# Mutations in an antibody Fv designed against a DUF2158 protein

The target is a DUF2158 domain-containing protein from Acetobacteraceae.

Target sequence: MAKHKFAVGDRVALLHNSSNINVRPGVYTIVRAMPVTSQGCQYRAKNTMDNHERVFDEVQLREA

Starting Fv, numbered sequentially along each chain: VH: EVQLLESGPGLVKPSQTLSLTCTVSGGSKSILSYLWSWIRQHPGKGLEWIGYILGRGNTAYNPSLKSRVAMSVDTSKNQFSLTLSSVTAADTAVYYCARSDPEYLAFDIWGQGTLVTVSS VL: DIQMTQSPSSLSASVGDRVTIACRASQSISIFLNWYQQKPGKAPKLLIYAASSLQSGVPSRFSGSGSGTDFTLTISSVRPEDFATYFCQQNATALWTFGQGTKVDIK

Modelled complex:
Amino acid sequence: MAKHKFAVGDRVALLHNSSNINVRPGVYTIVRAMPVTSQGCQYRAKNTMDNHERVFDEVQLREA
Amino acid sequence: EVQLLESGPGLVKPSQTLSLTCTVSGGSKSILSYLWSWIRQHPGKGLEWIGYILGRGNTAYNPSLKSRVAMSVDTSKNQFSLTLSSVTAADTAVYYCARSDPEYLAFDIWGQGTLVTVSS
Amino acid sequence: DIQMTQSPSSLSASVGDRVTIACRASQSISIFLNWYQQKPGKAPKLLIYAASSLQSGVPSRFSGSGSGTDFTLTISSVRPEDFATYFCQQNATALWTFGQGTKVDIK
């Protein structure tokens, strides 16, 4: 059973690897762990500079 | 005080591969804590971001250069490197390495720059 | 690609003048706009990040404003050492782009 690696309040860094050039890299703060699906663990995270929130897959993130 | 220094050949022939190394010195934080970029400035023109590499090896490249660019990092030497293949005269530029904090991403520290001329 | 357009391309100012430089993004970049100063033969130097935040060690006569697509760098009272070219740069996505530059000549 997949379990969430990150918790609300954690600072995470977006990993890029031949990646989606449209997404701002760098540090985000976890706002919410999303319900686990067949696609794995996802998170809502925000950039604290403008408070914009995005949903990321866990595999896209590492501890900051 | 963190300092960045570019090194590599100043003259490269067309169709060859341009190779540059940036050496990071000073400072208390490891190379793992930052994003490390290459940026170039064409003669009489503006600045073009080439790509970044993380200390862990993850990369992002400018799509216009992606097919020709590779970057690597050697954390034991505090160095990161750029290769650009199949160069032409259009690749003549001053090449800078630069550091970004992962939170703000602005280029807060730059190397001096090194001129690379592509000429037959 | 997000294109960054600066205006004017060049200007002349006397010591003590207020100088403004505009930067426009081809689409919204929120507040993720930085300003750099470059003197001849030197690397760029960061002045402003996140549209309006002054980098440590930069004189307070420099300020930035704007959000979305329209941004301004202001030098409240130009000094002789402010002769340079100024670049805006967006880092709102993973593809980072610069404006073409504005050359400021001091009389």
């Amino acid at each position: 059973m997949a379990k969430h690696k990150f918790a609300v309040g954690d600072r995470v860094a977006l990993l890029h690897n031949s990646s989606n050039i449209n997404v701002r890299p760098g540090v985000y703060t976890i706002v919410r762990a999303m319900p686990v699906t067949s696609q794995g663990c996802q998170y809502r995270a925000k950039n604290t500079m403008d408070n914009h929130e995005r949903v990321f897959d866990e595999v896209q993130l590492r501890e900051a | 005080e963190v300092q960045l220094l570019e090194s590599g050949p100043g003259l490269v022939k067309p169709s060859q591969t341009l190779s540059l190394t940036c050496t990071v010195s000073g400072g208390s934080k490891s190379i793992l804590s930052y994003l490390w970029s290459w940026i170039r400035q064409h003669p009489g023109k503006g600045l073009e971001w080439i790509g970044y590499i993380l200390g862990r090896g993850n990369t992002a490249y400018n799509p216009s250069l992606k097919s020709r660019v590779a970057m690597s990092v050697d954390t034991s030497k505090n160095q990161f490197s750029l290769t650009l293949s199949s160069v032409t005269a259009a690749d003549t530029a001053v090449y800078y390495c630069a550091r970004s904090d992962p939170e703000y991403l602005a280029f807060d520290i730059w190397g001096q720059g090194t001129l690379v001329t592509v000429s037959s | 690609d997000i294109q960054m357009t600066q205006s004017p391309s060049s200007l002349s100012a006397s010591v003590g003048d207020r100088v403004t430089i505009a930067c426009r993004a081809s689409q919204s970049i929120s507040i993720f706009l930085n300003w750099y100063q470059q003197k001849p033969g030197k690397a760029p130097k960061l002045l402003i990040y996140a549209a309006s935040s002054l980098q440590s060690g930069v004189p307070s006569r420099f300020s930035g404003s704007g959000s979305g697509t329209d941004f301004t760098l202001t030098i409240s009272s130009v000094r002789p050492e402010d002769f340079a070219t100024y670049f805006c740069q967006q880092n709102a996505t993973a593809l980072w782009t610069f404006g073409q530059g504005t050359k400021v000549d001091i009389k």

All structures and binding outcomes here are computed predictions, not measurements.

## Round 1

VH tyrosine 104 to tryptophan is paired with VL alanine 92 to phenylalanine. The tyrosine rests on target Met49, and its backbone hydrogen-bonds to target Arg24, which the alanine grazes. With both installed, the binder is predicted to be far inferior to the starting design. No reliable pose emerges. Crowding is plausible, but neither mutation can be singled out.

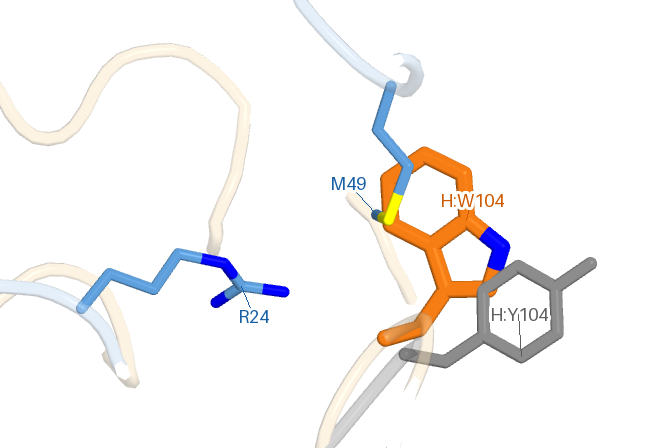
VH tyrosine 104 (gray) to tryptophan (orange), overlaid on the earlier pose beside target Arg24 and Met49 (blue). Only one of the repeated predictions is pictured each time, with dashes for its possible hydrogen bonds; the text counts only contacts that most of the models share.

## Round 2

The mutations are VH leucine 54 to phenylalanine and VL leucine 95 to valine. VH Leu54 has no stable target contact, while VL Leu95 touches target Ile21. Predicted binding gets much better, and this variant becomes the current lead. VH Phe54 lies against target strand residues Ala13 and Arg62, the VH Leu32 backbone bonds to that arginine, and VL Val95 retains target Ile21. The flat ring probably reaches surface that leucine misses, although this round cannot separate the mutations.

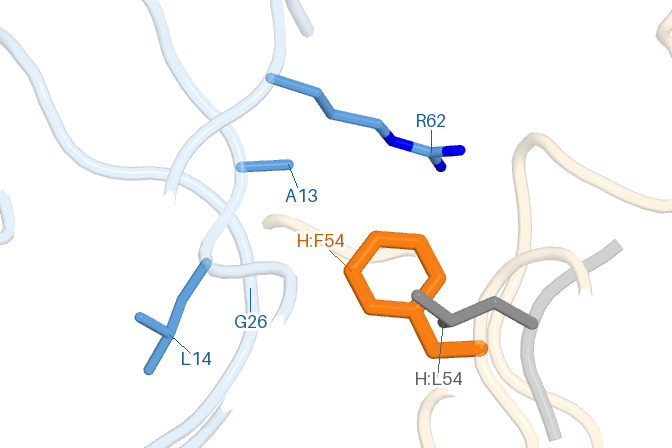
VH leucine 54 to phenylalanine, with target Ala13 and Arg62.

## Round 3

VL alanine 50 to methionine accompanies VL alanine 94 to serine. VL Ala50 grazes target Met49; VL Ala94 touches target Ile21 and shares a backbone hydrogen bond with it. The pair seems to diminish predicted affinity sharply. The methionine meets target Met49 and the serine bonds to target His16, but VH Leu32 releases target Arg62. Contacts are mostly gained, so they explain the decline poorly.

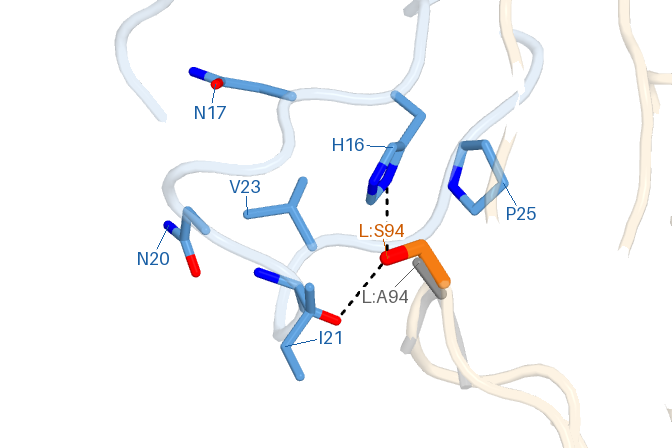
VL alanine 94 to serine, with target His16, Ile21 and Val23.

## Round 4

This round combines VH leucine 35 to proline with VH phenylalanine 54 to leucine. The original leucine touches target Pro25, and the ring covers target Ala13 and Arg62. The result is a far looser predicted binder than the current lead, with no dependable pose. Proline may distort the backbone, compounding the loss of the ring.

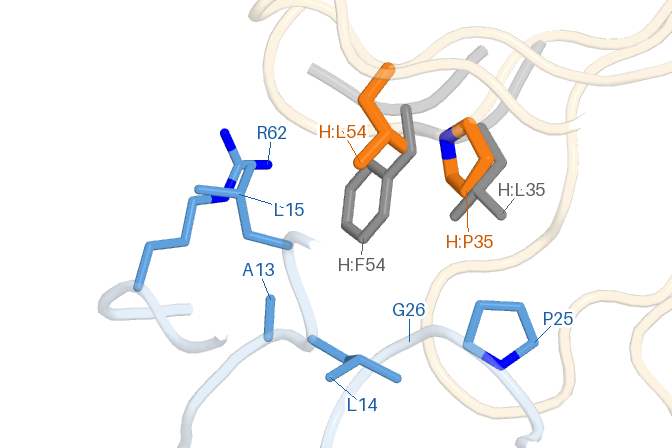
VH leucine 35 to proline and phenylalanine 54 to leucine, overlaid on the earlier pose near target Ala13, Pro25 and Arg62.

## Round 5

VL isoleucine 31 to arginine and VL threonine 93 to valine replace residues touching target Met49 and Asn22, respectively. With these installed, the binder is expected to prove far inferior, and it cannot be placed confidently. A long, charged side chain may suit the methionine poorly, though its effect is not isolated.

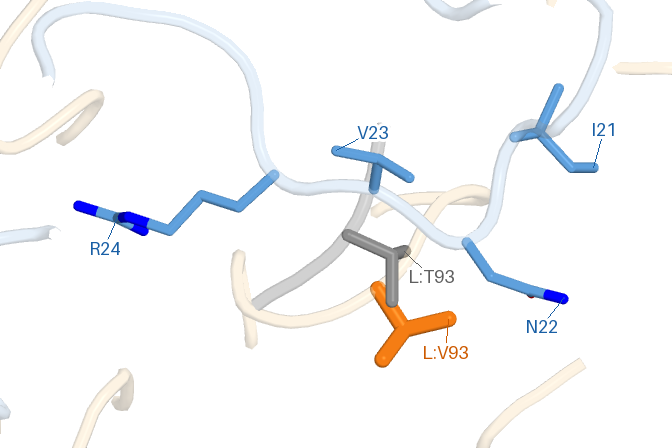
VL threonine 93 to valine, overlaid on the earlier pose near target Asn22.

## Round 6

VH phenylalanine 54 to tryptophan joins VL threonine 93 to valine. The phenylalanine contacts target Ala13 and Arg62, the threonine target Asn22. For this pair, modelled binding gets worse. Valine keeps the threonine's contact, but tryptophan trades target Arg62 for Leu15 and Gly26, and VL Ala94 loses target Ile21. The larger ring may shift the Fv, although valine could contribute.

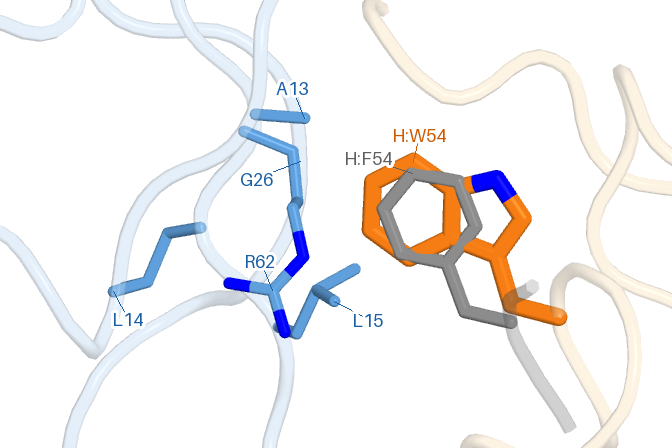
VH phenylalanine 54 to tryptophan, with target Ala13, Leu15, Gly26 and Arg62.

## Round 7

VL phenylalanine 32 to leucine replaces a ring spanning target Arg24, Asn47, Met49 and Asp50. The mutation appears to reduce computed affinity. Leucine misses target Asn47, while VL Ser30 loses its bond to target Asp50 and VL Ile31 leaves target Met49. The ring probably helps seat its whole loop.

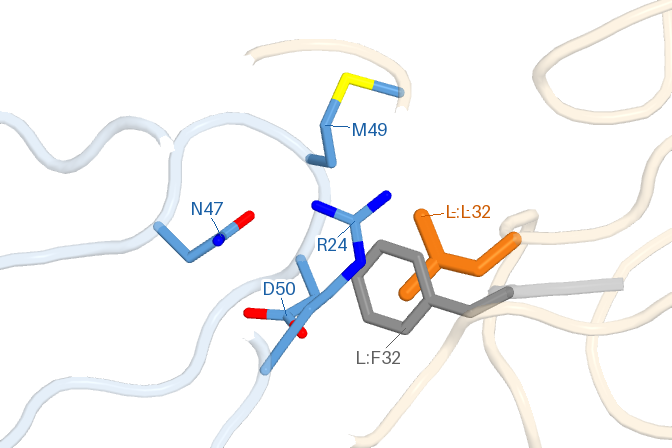
VL phenylalanine 32 to leucine, with target Arg24, Asn47, Met49 and Asp50.

## Round 8

VL serine 53 to asparagine alters a CDR-L2 residue with no lasting target contact. The variant is predicted to bind about as tightly as the current lead, which is retained. Asparagine also stays off the target, which likely explains the tolerance.

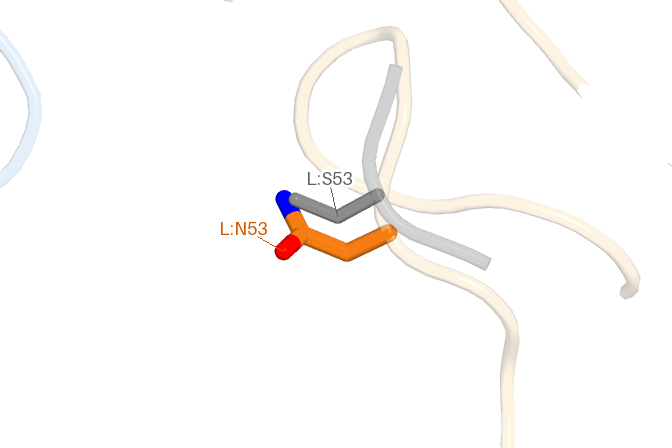
VL serine 53 to asparagine, with no target residue close enough to draw.

## Round 9

VL phenylalanine 32 to tryptophan enlarges the ring against target Arg24, Asn47, Met49 and Asp50. With tryptophan installed, the binder is predicted to be far inferior. It keeps those partners and hydrogen-bonds to the aspartate, but VL Ser30, VL Asn91 and VH Leu32 lose bonds to target Asp50, Arg24 and Arg62, respectively. The extra bulk apparently unsettles the wider interface.

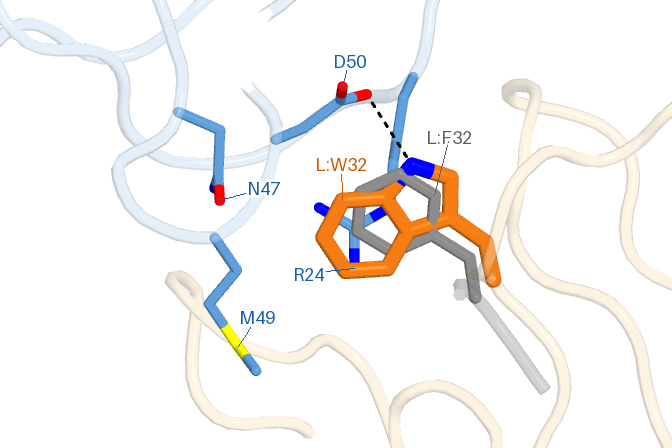
VL phenylalanine 32 to tryptophan, with target Arg24, Asn47, Met49 and Asp50.

## Round 10

VH glycine 57 to aspartate alters a CDR-H2 position without stable target contact. Here predicted binding gets better, and the variant becomes the current lead. The aspartate makes no steady contact either, but hydrogen bonds appear from VH Asn58 to the target His16 backbone, and from the VH Glu103 and VL Ala92 backbones to target Arg24. The effect seems indirect, perhaps through a stiffer loop or attraction to the target's arginines.

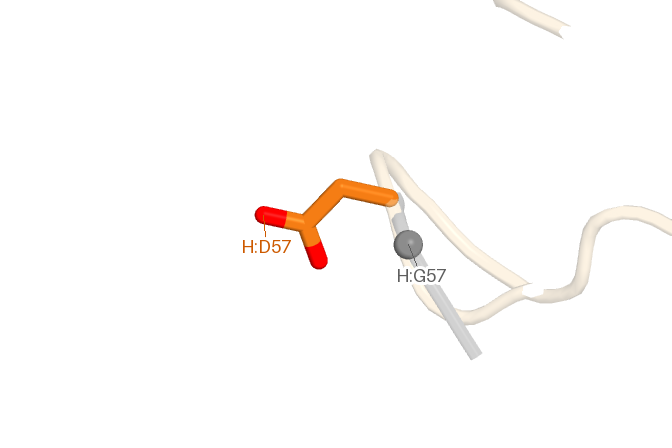
VH glycine 57 to aspartate, with no target residue close enough to draw.

## Round 11

VH phenylalanine 54 to leucine replaces the ring now touching target Ala13, Leu15 and Arg62. This reversion seems to diminish predicted affinity greatly. Leucine finds no stable partner, and VH Leu32 loses its bond to target Arg62. Tested alone, it suggests that phenylalanine drives much of the gain in round 2.

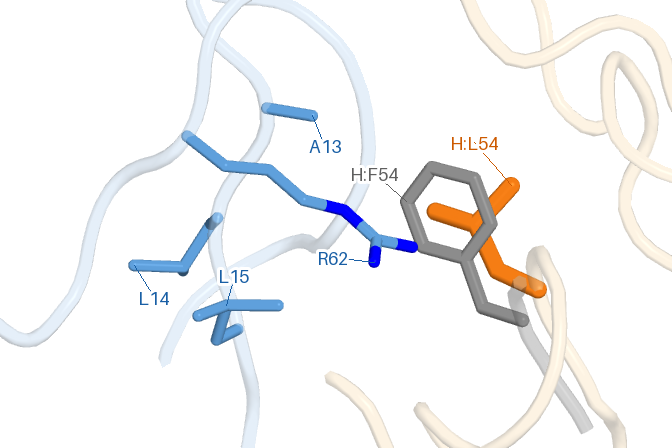
VH phenylalanine 54 to leucine, with target Ala13, Leu15 and Arg62.

## Round 12

VH glutamate 103 to histidine is evaluated with VL asparagine 91 to tyrosine. The glutamate forms a salt bridge with target Arg11, and both original residues hydrogen-bond to target Arg24. The resulting binder is modelled as far looser than the current lead, without a trustworthy pose. Lost charge pairing, added bulk or both could be responsible.

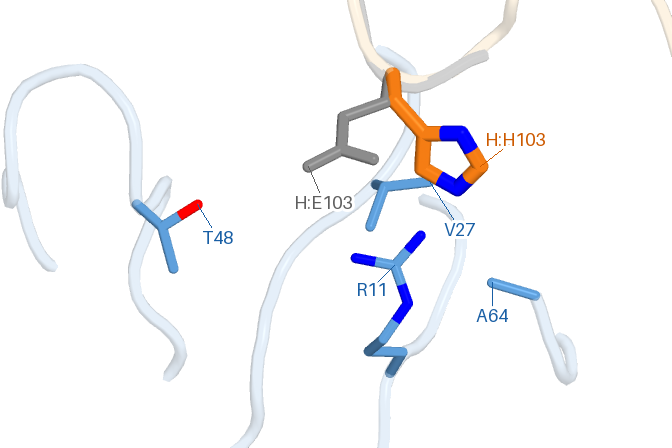
VH glutamate 103 to histidine, overlaid on the earlier pose near target Arg11 and Val27.

## Round 13

VL alanine 92 to valine changes a residue bonded backbone to backbone with target Arg24. With valine installed, a far inferior binder is expected. Valine only grazes that arginine, and VH Phe54 loses target Leu15 and Arg62. A branched side chain probably hinders close backbone approach and shifts the Fv.

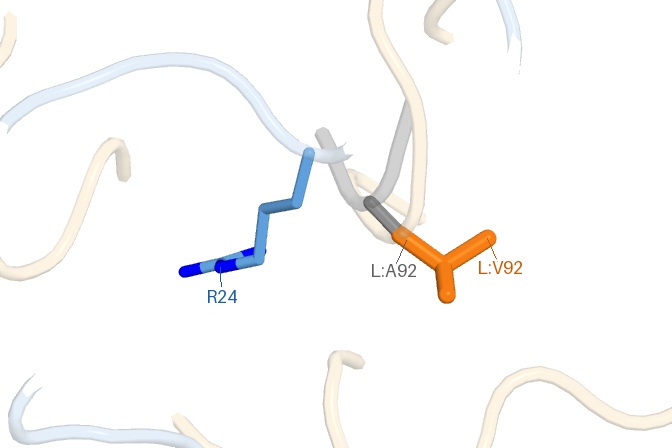
VL alanine 92 to valine, with target Arg24.

## Round 14

VL phenylalanine 32 to leucine returns, now alongside VH Asp57. The ring still spans target Arg24, Asn47, Met49 and Asp50. In this setting, computed binding gets much worse. The target Asn47 contact and VL Ser30 bond disappear again, and VH Phe54 leaves target Arg62, suggesting that the disturbance reaches both chains.

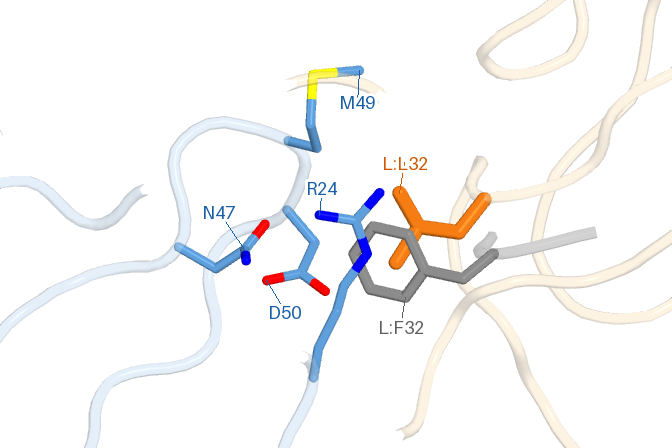
VL phenylalanine 32 to leucine, with target Arg24, Asn47, Met49 and Asp50.

## Round 15

VH threonine 59 to tyrosine accompanies VH tyrosine 104 to phenylalanine. VH Thr59 brushes target His16, while VH Tyr104 engages target Arg24 and Met49. The pair appears to lower predicted affinity. Both replacements preserve these contacts, but VH Phe54 loses target Leu15 and Arg62. The local contacts do not reveal which mutation is responsible.

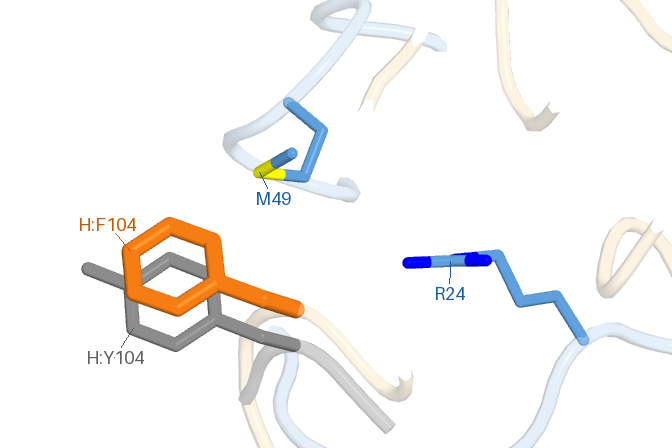
VH tyrosine 104 to phenylalanine, with target Arg24 and Met49.

## Round 16

VL phenylalanine 32 to isoleucine is evaluated with VL alanine 94 to serine. The ring covers target Arg24, Asn47, Met49 and Asp50; the alanine touches target His16 and Ile21. The variant is predicted to bind far more loosely than the current lead. Serine adds hydrogen bonds, but isoleucine misses target Asn47, and VL Ser30 and Asn91 lose bonds. This echoes the leucine variants, although serine may share responsibility.

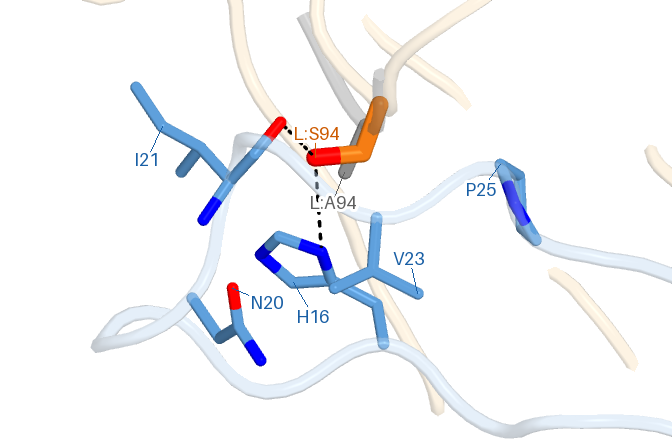
VL alanine 94 to serine, with target His16 and Ile21.

## What the target wants from a binder

The best design comes from round 10 and carries VH Phe54, VH Asp57 and VL Val95. It is predicted to bind far better than the start, with a confidently modelled interface.

Final sequence: VH: EVQLLESGPGLVKPSQTLSLTCTVSGGSKSILSYLWSWIRQHPGKGLEWIGYIFGRDNTAYNPSLKSRVAMSVDTSKNQFSLTLSSVTAADTAVYYCARSDPEYLAFDIWGQGTLVTVSS VL: DIQMTQSPSSLSASVGDRVTIACRASQSISIFLNWYQQKPGKAPKLLIYAASSLQSGVPSRFSGSGSGTDFTLTISSVRPEDFATYFCQQNATAVWTFGQGTKVDIK

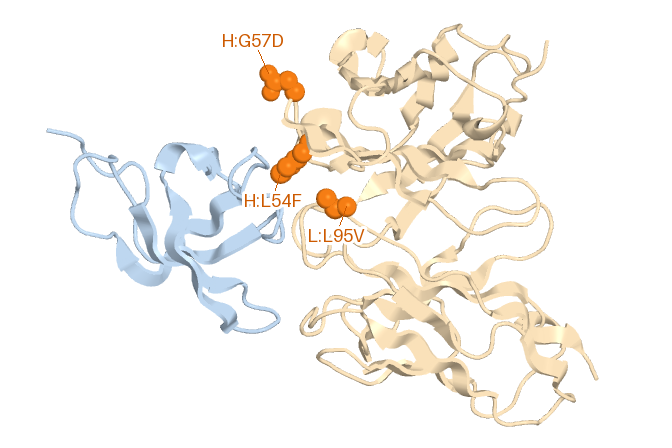
The final complex, with the target pale blue, the binder pale orange and the mutated side chains as orange spheres.

The predictions favor phenylalanine at VH 54, over target Ala13, Leu15 and Arg62, and at VL 32, over target Arg24, Asn47, Met49 and Asp50. Leucine fares worse at both, as does tryptophan, though at VH 54 it is tested only in a pair. They also favor a small alanine at VL 92, beside target Arg24, and aspartate over glycine at VH 57.

The favored design keeps acidic VH Glu103 against target Arg11, polar VL Asn91 against target Arg24, VH Tyr104 and VL Ile31 on target Met49, and nonpolar VL Ala94 and Val95 on target Ile21, although only paired mutations probe these positions. The predictions discourage added bulk around target Arg24, and new hydrogen bonds that come at the cost of existing ones.